# Reading the interface of a minibinder against a Streptomyces lipoprotein

The target is a Streptomyces lipoprotein, or possibly one domain of it: MTAACAALLVATSGSAQAASWDFKNIQQNETLNEGPVIGSAKWTDAGDKLTVCDKRADGKSVAVYVVNRHGHKVLLKVRALSKGKCASGTKDLDENKTYEWWVSHGNDGDDLIKISKP

The starting design is a 69-residue minibinder: NKSDKIARKQIRKLKQIAELARKEGYSYNDFVNILERLSKKLKGKLSKKHLKEFEKEIKKAEEAWKKDD

Structure prediction before any mutation:
Amino acid sequence: MTAACAALLVATSGSAQAASWDFKNIQQNETLNEGPVIGSAKWTDAGDKLTVCDKRADGKSVAVYVVNRHGHKVLLKVRALSKGKCASGTKDLDENKTYEWWVSHGNDGDDLIKISKP
Amino acid sequence: NKSDKIARKQIRKLKQIAELARKEGYSYNDFVNILERLSKKLKGKLSKKHLKEFEKEIKKAEEAWKKDD
């Protein structure tokens, strides 16, 4: 029994809560592939959780929101208030459906960071 | 030239979004909605020359979507 416990601990040592996706370096003008990194976002399938972190001291928050594929309905929006702060929210999304993941940062115009299933 | 290099990267990224949306089962109208939401950020970033190139790529994408609708 001790060996099974040790093997279980080793099996979880690197990624106990692996994200379905993890966008570590969101740029200020991400769709244009330019500008400084302003934040990060990840979706964790266990718990249906969106986590957003602010990475830039520019007096603006970073929010990430998920929209249905028609673009009409924001299903969840999570806002990180300042550099070094993170925030999380949950929403029961359909794992078999594709969503759009957007970033809002001050009045820069919203930007598309990902099109994917959760 | 730096300006042209930046514009080519922008057009390439927009083409990648179109390809991804089509692979994910979007209709052409759904893709147009993405473009409309992005338009605030795109305005003033592309010259008339590069806007024509972008429009040409959108036409190619529209034809590809006709086969999937």

The target site combines a strand surface (including Y65, V67, E100, W102, L112 and I115), a helical patch (T31 and L32), a loop bearing R69, H70 and H72, and an acidic stretch from N107 to D111. The binder meets it with two helices and their adjoining loops. All structures and outcomes here are computed predictions, untested by experiment.

## Variant 1

Problem: The binder changes from K to R at position 9 and L to K at position 20, both in helix 1. K9 has no steady contact, while L20 rests against target I115. Is predicted binding worse or better?

Solution: Better, and this becomes the running best. The pose shifts, leaving R9 grazing target N29 and L32 and K20 lying against target L112. Binder R12 gains a salt bridge to target E34, and binder Q10 a hydrogen bond to the target D108 backbone. These new polar contacts may explain the gain, though neither substitution can be credited alone.

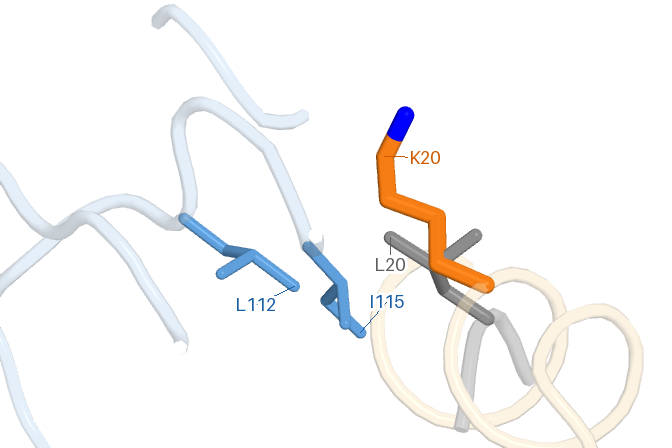
L to K at position 20 near target L112 and I115, with the old binder laid onto the new pose; the old side chain is gray, the new one orange and target residues blue. Here and below, any dashes link polar atoms that lie close in one sampled model; the discussion ignores those that don't recur across predictions.

## Variant 2

Problem: Helix 1 takes K to I at position 13 and Q to E at position 16. K13 touches target N29, T31 and L32, hydrogen-bonding to the first, and forms a salt bridge with target D111. Q16 brushes target T31 and L32. Is the binder improved in the model?

Solution: It appears not; predicted binding worsens. In a shifted pose, I13 retains only nonpolar contact with target T31 and L32, and E16 has no steady partner. Losing the polar link to target D111 is a plausible cost.

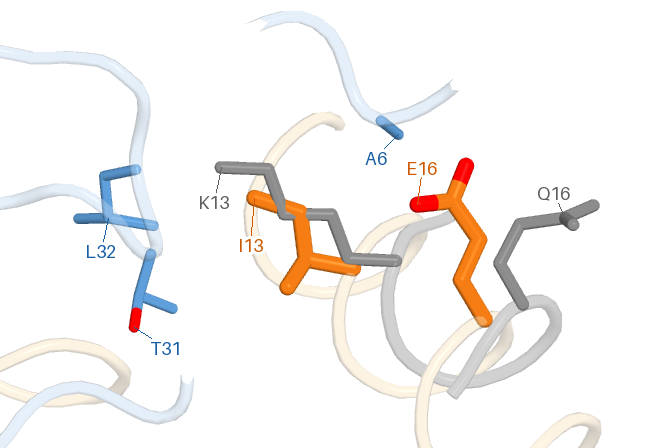
K to I at position 13 and Q to E at position 16 near target T31 and L32, with the old binder laid onto the new pose.

## Variant 3

Problem: The substitutions are E to K at position 24, in helix 1, and Y to L at position 26, in the following loop. E24 touches target I115 and makes a backbone hydrogen bond to target R69. Y26 nestles against target R69, E100 and I115, hydrogen-bonding to E100. Could this weaken the interaction?

Solution: Yes, it is predicted to weaken it greatly, and no reliable pose emerges. Leucine lacks tyrosine's ring and hydroxyl, while K24 may bring unwelcome positive charge near target R69.

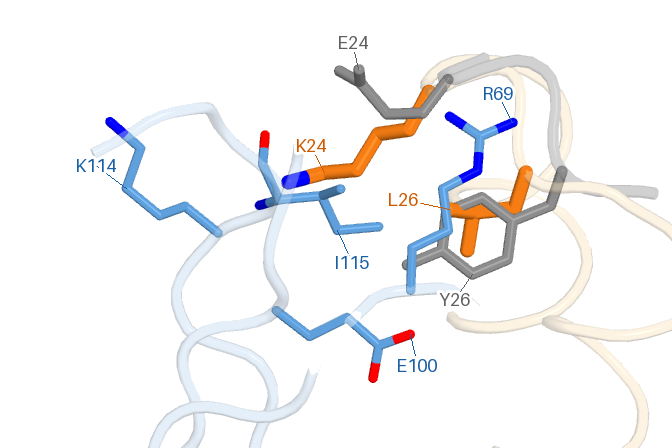
Y to L at position 26 and E to K at position 24, laid onto the earlier pose beside target R69, E100 and I115.

## Variant 4

Problem: Y26 still sits among target R69, E100 and I115, and D30, in helix 2, hydrogen-bonds to target H70. Evaluate the effect on predicted affinity of Y to V at position 26 with D to S at position 30.

Solution: Predicted affinity decreases sharply, and the binder cannot be placed with confidence. Both side chains are shorter and may fall short of their former partners.

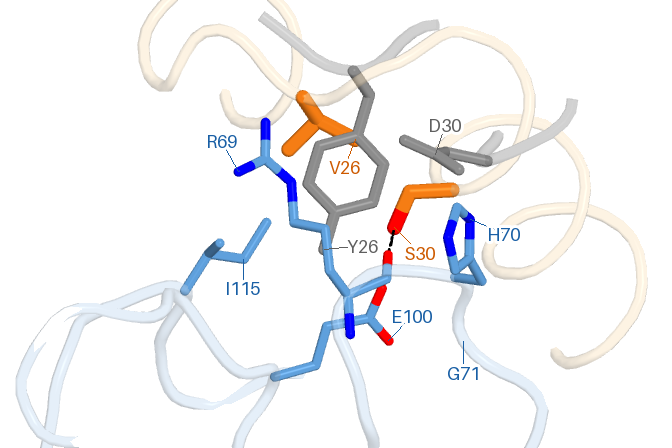
Y to V at position 26 and D to S at position 30, with target R69, H70, E100 and I115.

## Variant 5

Problem: Q16, in helix 1, skims target T31 and L32, while K41, in helix 2, forms a salt bridge with target D110. Characterise the effect of Q to T at position 16 with K to M at position 41.

Solution: Favourable: modelled binding improves, and both substitutions join the running best. T16 settles against target T31, M41 reaches target Y65, and binder R9 gains a salt bridge to target D108. Closer nonpolar contact may outweigh the lost lysine pairing, since exposed salt bridges often contribute little.

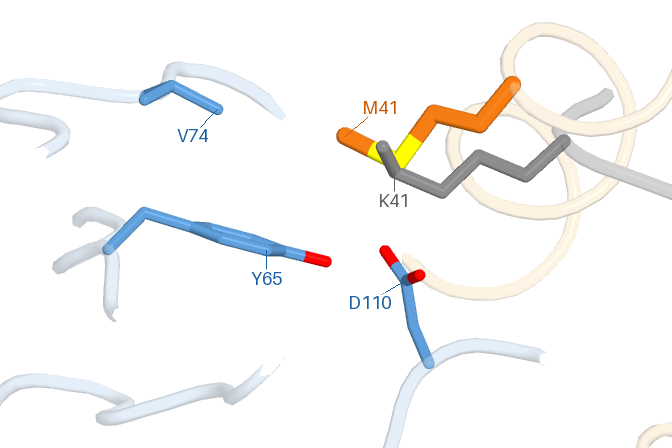
K to M at position 41, with target Y65, V74 and D110.

## Variant 6

Problem: This variant has N to D at position 33, in helix 2, and K to F at position 45, in the loop beyond. N33 hydrogen-bonds to the target H70 backbone and touches target H72. K45 grazes target G106 and N107. Is it predicted to be a stronger binder?

Solution: No, it is a weaker one in the model. F45 leans on target N107, but D33 makes only glancing contact with target H70. Aspartate cannot donate asparagine's hydrogen bond, which may matter in this pose. Binder R37 and M41 also lose target Y65.

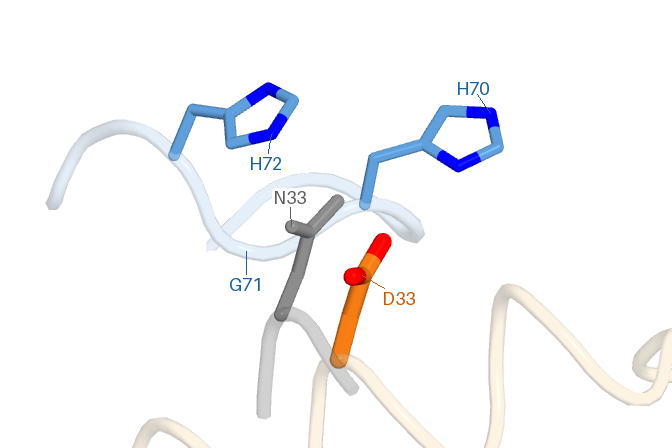
N to D at position 33, with target H70, G71 and H72.

## Variant 7

Problem: I6, early in helix 1, touches target N107. Y26 contacts target R69, E100 and I115, hydrogen-bonding to E100 and the R69 backbone. Is predicted binding worse or better with I to R at position 6 and Y to F at position 26?

Solution: Much worse. R6 forms a salt bridge with target D108, and F26 keeps the ring's neighbours but loses the hydrogen bonds. This suggests that the tyrosine hydroxyl matters, although losing I6 may also contribute.

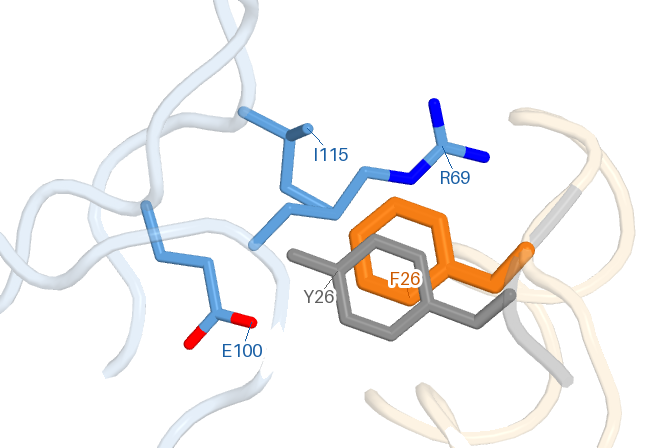
Y to F at position 26, with target R69, E100 and I115.

## Variant 8

Problem: The binder takes K to R at position 13, A to L at position 21 and Y to I at position 26. K13 touches target T31 and L32 and bonds to target D111 and the D108 backbone. A21, also in helix 1, brushes target I115, and Y26 holds target R69, E100 and I115. Is the binder improved in the model?

Solution: It appears not; predicted binding worsens greatly. R13 adds hydrogen bonds to the backbone of target G109 and D110, but L21 only skims target L112 and I115. I26 loses target E100 and scarcely reaches its other neighbours, which is probably the main cost.

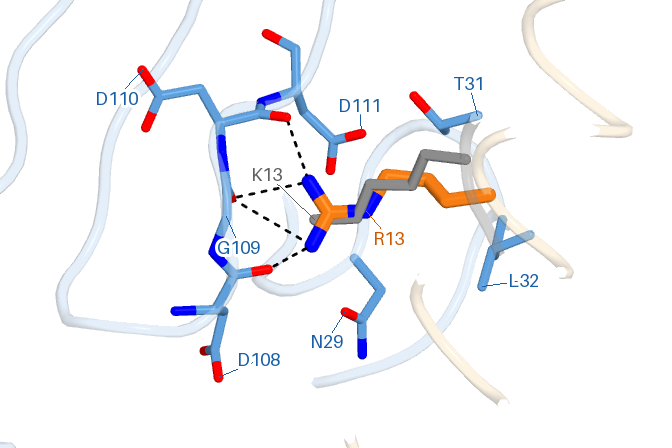
K to R at position 13, with target T31, L32 and D108 to D111.

## Variant 9

Problem: K20 lies against target L112, D30 hydrogen-bonds to target H70, and M41 touches target Y65. Could K to Q at position 20, D to S at position 30 and M to N at position 41 weaken the interaction?

Solution: Yes, the prediction is far weaker binding, in a shifted pose. Q20 and N41 hydrogen-bond to the backbone of target I115 and D110 respectively, while S30 hardly reaches target H70. The new bonds apparently fail to repay the lost nonpolar contacts and aspartate.

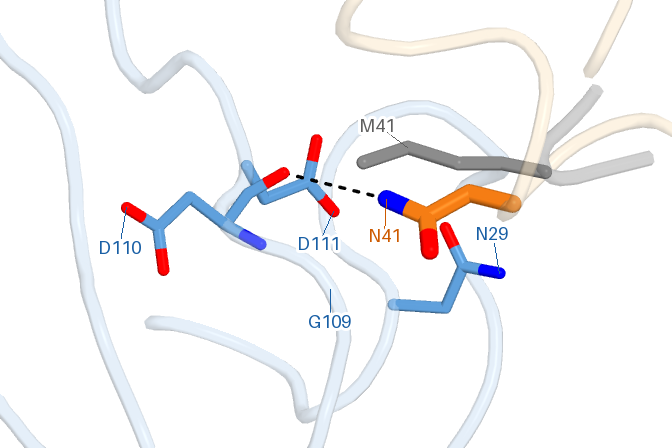
M to N at position 41 near target G109, D110 and D111, with the old binder laid onto the new pose.

## Variant 10

Problem: Helix 1 takes K to N at position 13, K to E at position 23 and E to A at position 24. K13 touches target T31 and L32 and bonds to target D111 and the D108 backbone. K23 has no steady contact, while E24 meets target R69 and I115. Evaluate the effect on predicted affinity.

Solution: Predicted affinity increases, and all three enter the running best. N13 touches target T31 and hydrogen-bonds to target D111, A24 keeps target I115, and E23 stays free. Binder R9 now forms a salt bridge with target D111 and bonds to the D108 and G109 backbone, although binder M41 leaves target Y65. The smaller N13 may make room for R9 while remaining polar.

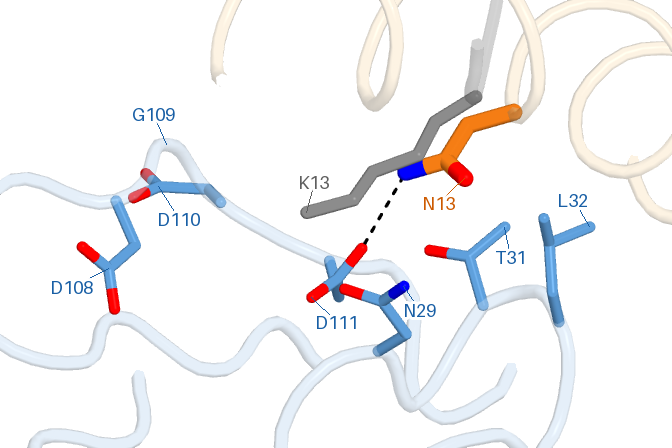
K to N at position 13, with target T31, L32 and D108 to D111.

## Variant 11

Problem: In the running best, N33 hydrogen-bonds to target H72 and K45 touches target N107. Characterise the effect of N to D at position 33 with K to F at position 45 in this background.

Solution: Neutral: modelled binding is essentially unaltered, so the running best stays. D33 only brushes target H70, while F45 covers target N107 and G109. Binder K20 and R37 gain hydrogen bonds to the target backbone, which may offset the loss at position 33. The same pair was costly in variant 6, so background matters.

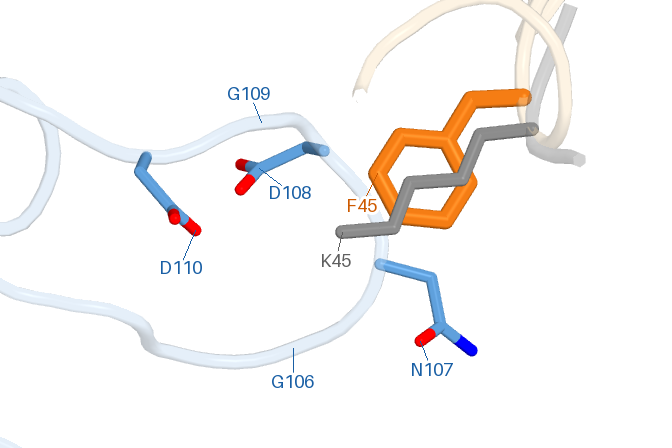
K to F at position 45, with target G106 to D110.

## Variant 12

Problem: This variant has N to R at position 13, D to V at position 30 and L to F at position 38. N13 touches target T31 and hydrogen-bonds to target D111. D30 pairs with target R69 and H70, and L38, in helix 2, rests on target W102. Is it predicted to be a stronger binder?

Solution: No, it is far weaker in the model. R13 bonds extensively to the acidic stretch, but binder R9 loses its bonds to target G109 and D111, suggesting that the arginines compete. V30 touches target R69 and H70 without polar bonds, another likely cost. F38 stays on target W102.

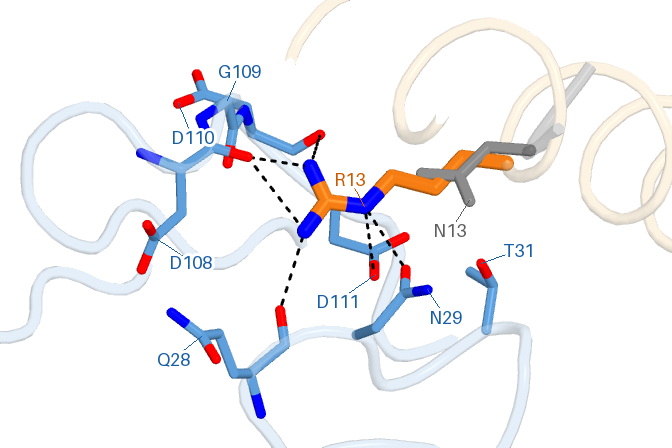
N to R at position 13, with target Q28, N29 and D108 to D111.

## Variant 13

Problem: L38 rests on target W102 and K45 on target N107. Is predicted binding worse or better with L to I at position 38 and K to F at position 45?

Solution: Neither; it is about the same, and the running best stays. I38 keeps target W102 and F45 adds target G109, while binder I17 loses target W102. Similar aliphatic side chains seem acceptable at position 38, and a ring at position 45 offers no evident gain.

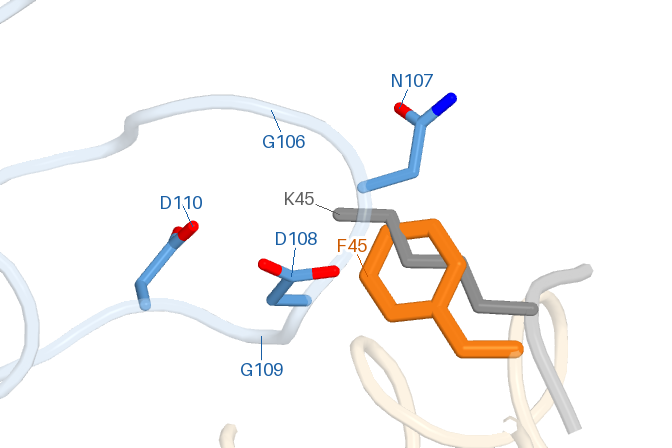
K to F at position 45, with target N107, G109 and neighbouring residues.

## Variant 14

Problem: Q10, in helix 1, hydrogen-bonds to the target D110 backbone. Y26 hydrogen-bonds to target E100, between target R69 and I115. Is the binder improved in the model by Q to M at position 10 with Y to F at position 26?

Solution: It appears not; predicted binding worsens greatly, with no trustworthy pose. Each substitution roughly preserves size while removing a hydrogen-bonding group, so shape alone is probably insufficient.

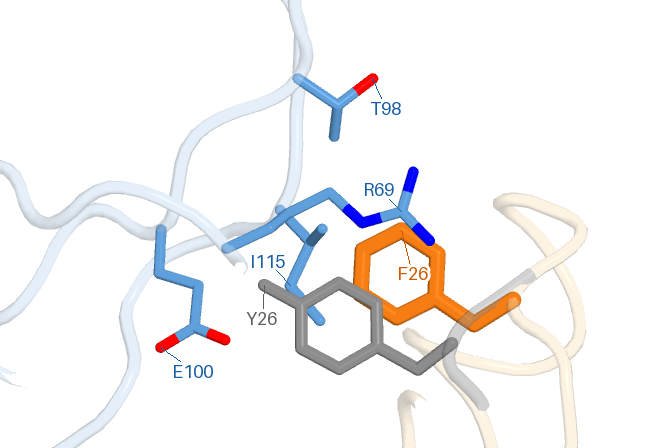
Y to F at position 26, with target R69, T98, E100 and I115.

## Variant 15

Problem: R12, in helix 1, touches target L32 and pairs with target E34. Y26 hydrogen-bonds to target E100. R37, in helix 2, lies across target V67 and W102 and forms a salt bridge with E100. Could R to K at position 12, Y to H at position 26 and R to Q at position 37 weaken the interaction?

Solution: Yes, severely according to the prediction, and the pose becomes uncertain. Histidine is shorter than tyrosine and glutamine is uncharged, so target E100 may lose both partners at once.

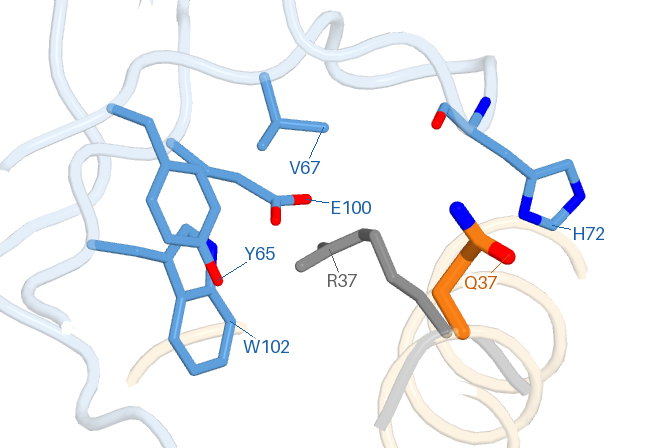
R to Q at position 37, laid onto the earlier pose beside target V67, E100 and W102.

## Variant 16

Problem: I6 rests against target D108. R9 touches target N29, pairs with target D111 and bonds to the D108 and G109 backbone. Evaluate the effect on predicted affinity of I to N at position 6 with R to N at position 9.

Solution: Predicted affinity decreases steeply. N6 and N9 merely graze target D108 and N29 respectively, and binder Q10 loses its bond to target D110. Without arginine's reach and charge, and isoleucine's nonpolar surface, helix 1 seems to lose its hold on the acidic stretch.

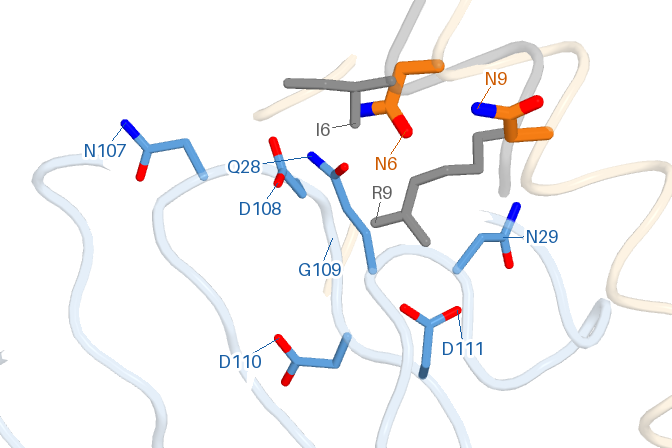
R to N at position 9 and I to N at position 6, with target N29 and N107 to D111.

## Variant 17

Problem: I6 touches target D108, and Q10 hydrogen-bonds to the target D110 backbone. Characterise the effect of I to N at position 6 with Q to K at position 10.

Solution: Strongly unfavourable: modelled binding suffers, and no dependable pose is found. Lysine might seem suited to acidic neighbours, but this stretch may need a specific fit more than added charge. N6, shared with variant 16, could also be responsible.

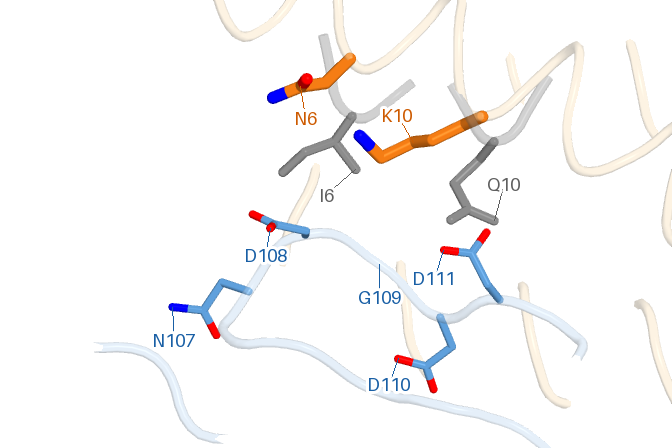
Q to K at position 10 and I to N at position 6, laid onto the earlier pose beside target N107 to D111.

## What this target wants from a binder

The overall best is variant 10, which also carries the substitutions of variants 1 and 5. It has a confidently modelled interface and is predicted to bind far better than the start: NKSDKIARRQIRNLKTIAEKAREAGYSYNDFVNILERLSKMLKGKLSKKHLKEFEKEIKKAEEAWKKDD

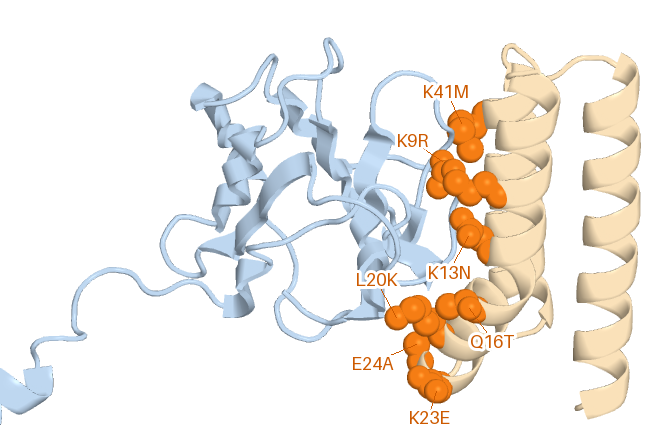
The final complex, with the target pale blue, the binder pale orange and side chains that differ from the start as orange spheres.

Substitutions always came in groups, so preferences at single positions are inferences. The predictions most consistently favour tyrosine at binder position 26, with its ring among target R69, E100 and I115 and its hydroxyl bonded to E100. They also favour aspartate at binder position 30, facing target R69 and H70. Every variant replacing either fares far worse.

At the target's acidic stretch, the predictions favour a nonpolar I6, a long, positive R9, a hydrogen-bonding Q10 and a small, polar N13 on the binder. Binder R12 and R37 supply positive partners for target E34 and E100. Nonpolar contact completes the interface: binder I17, I34 and L38 surround target W102, while binder T16, K20, A24 and M41 meet target T31, L112, I115 and the G109 to D110 loop respectively. Binder positions 38 and 45 appear to allow some variation.

The predictions argue against removing the hydroxyl at binder position 26 or the carboxylate at 30, making position 6 polar, or crowding R9 with another arginine at 13. New contacts elsewhere do not appear to repay such changes.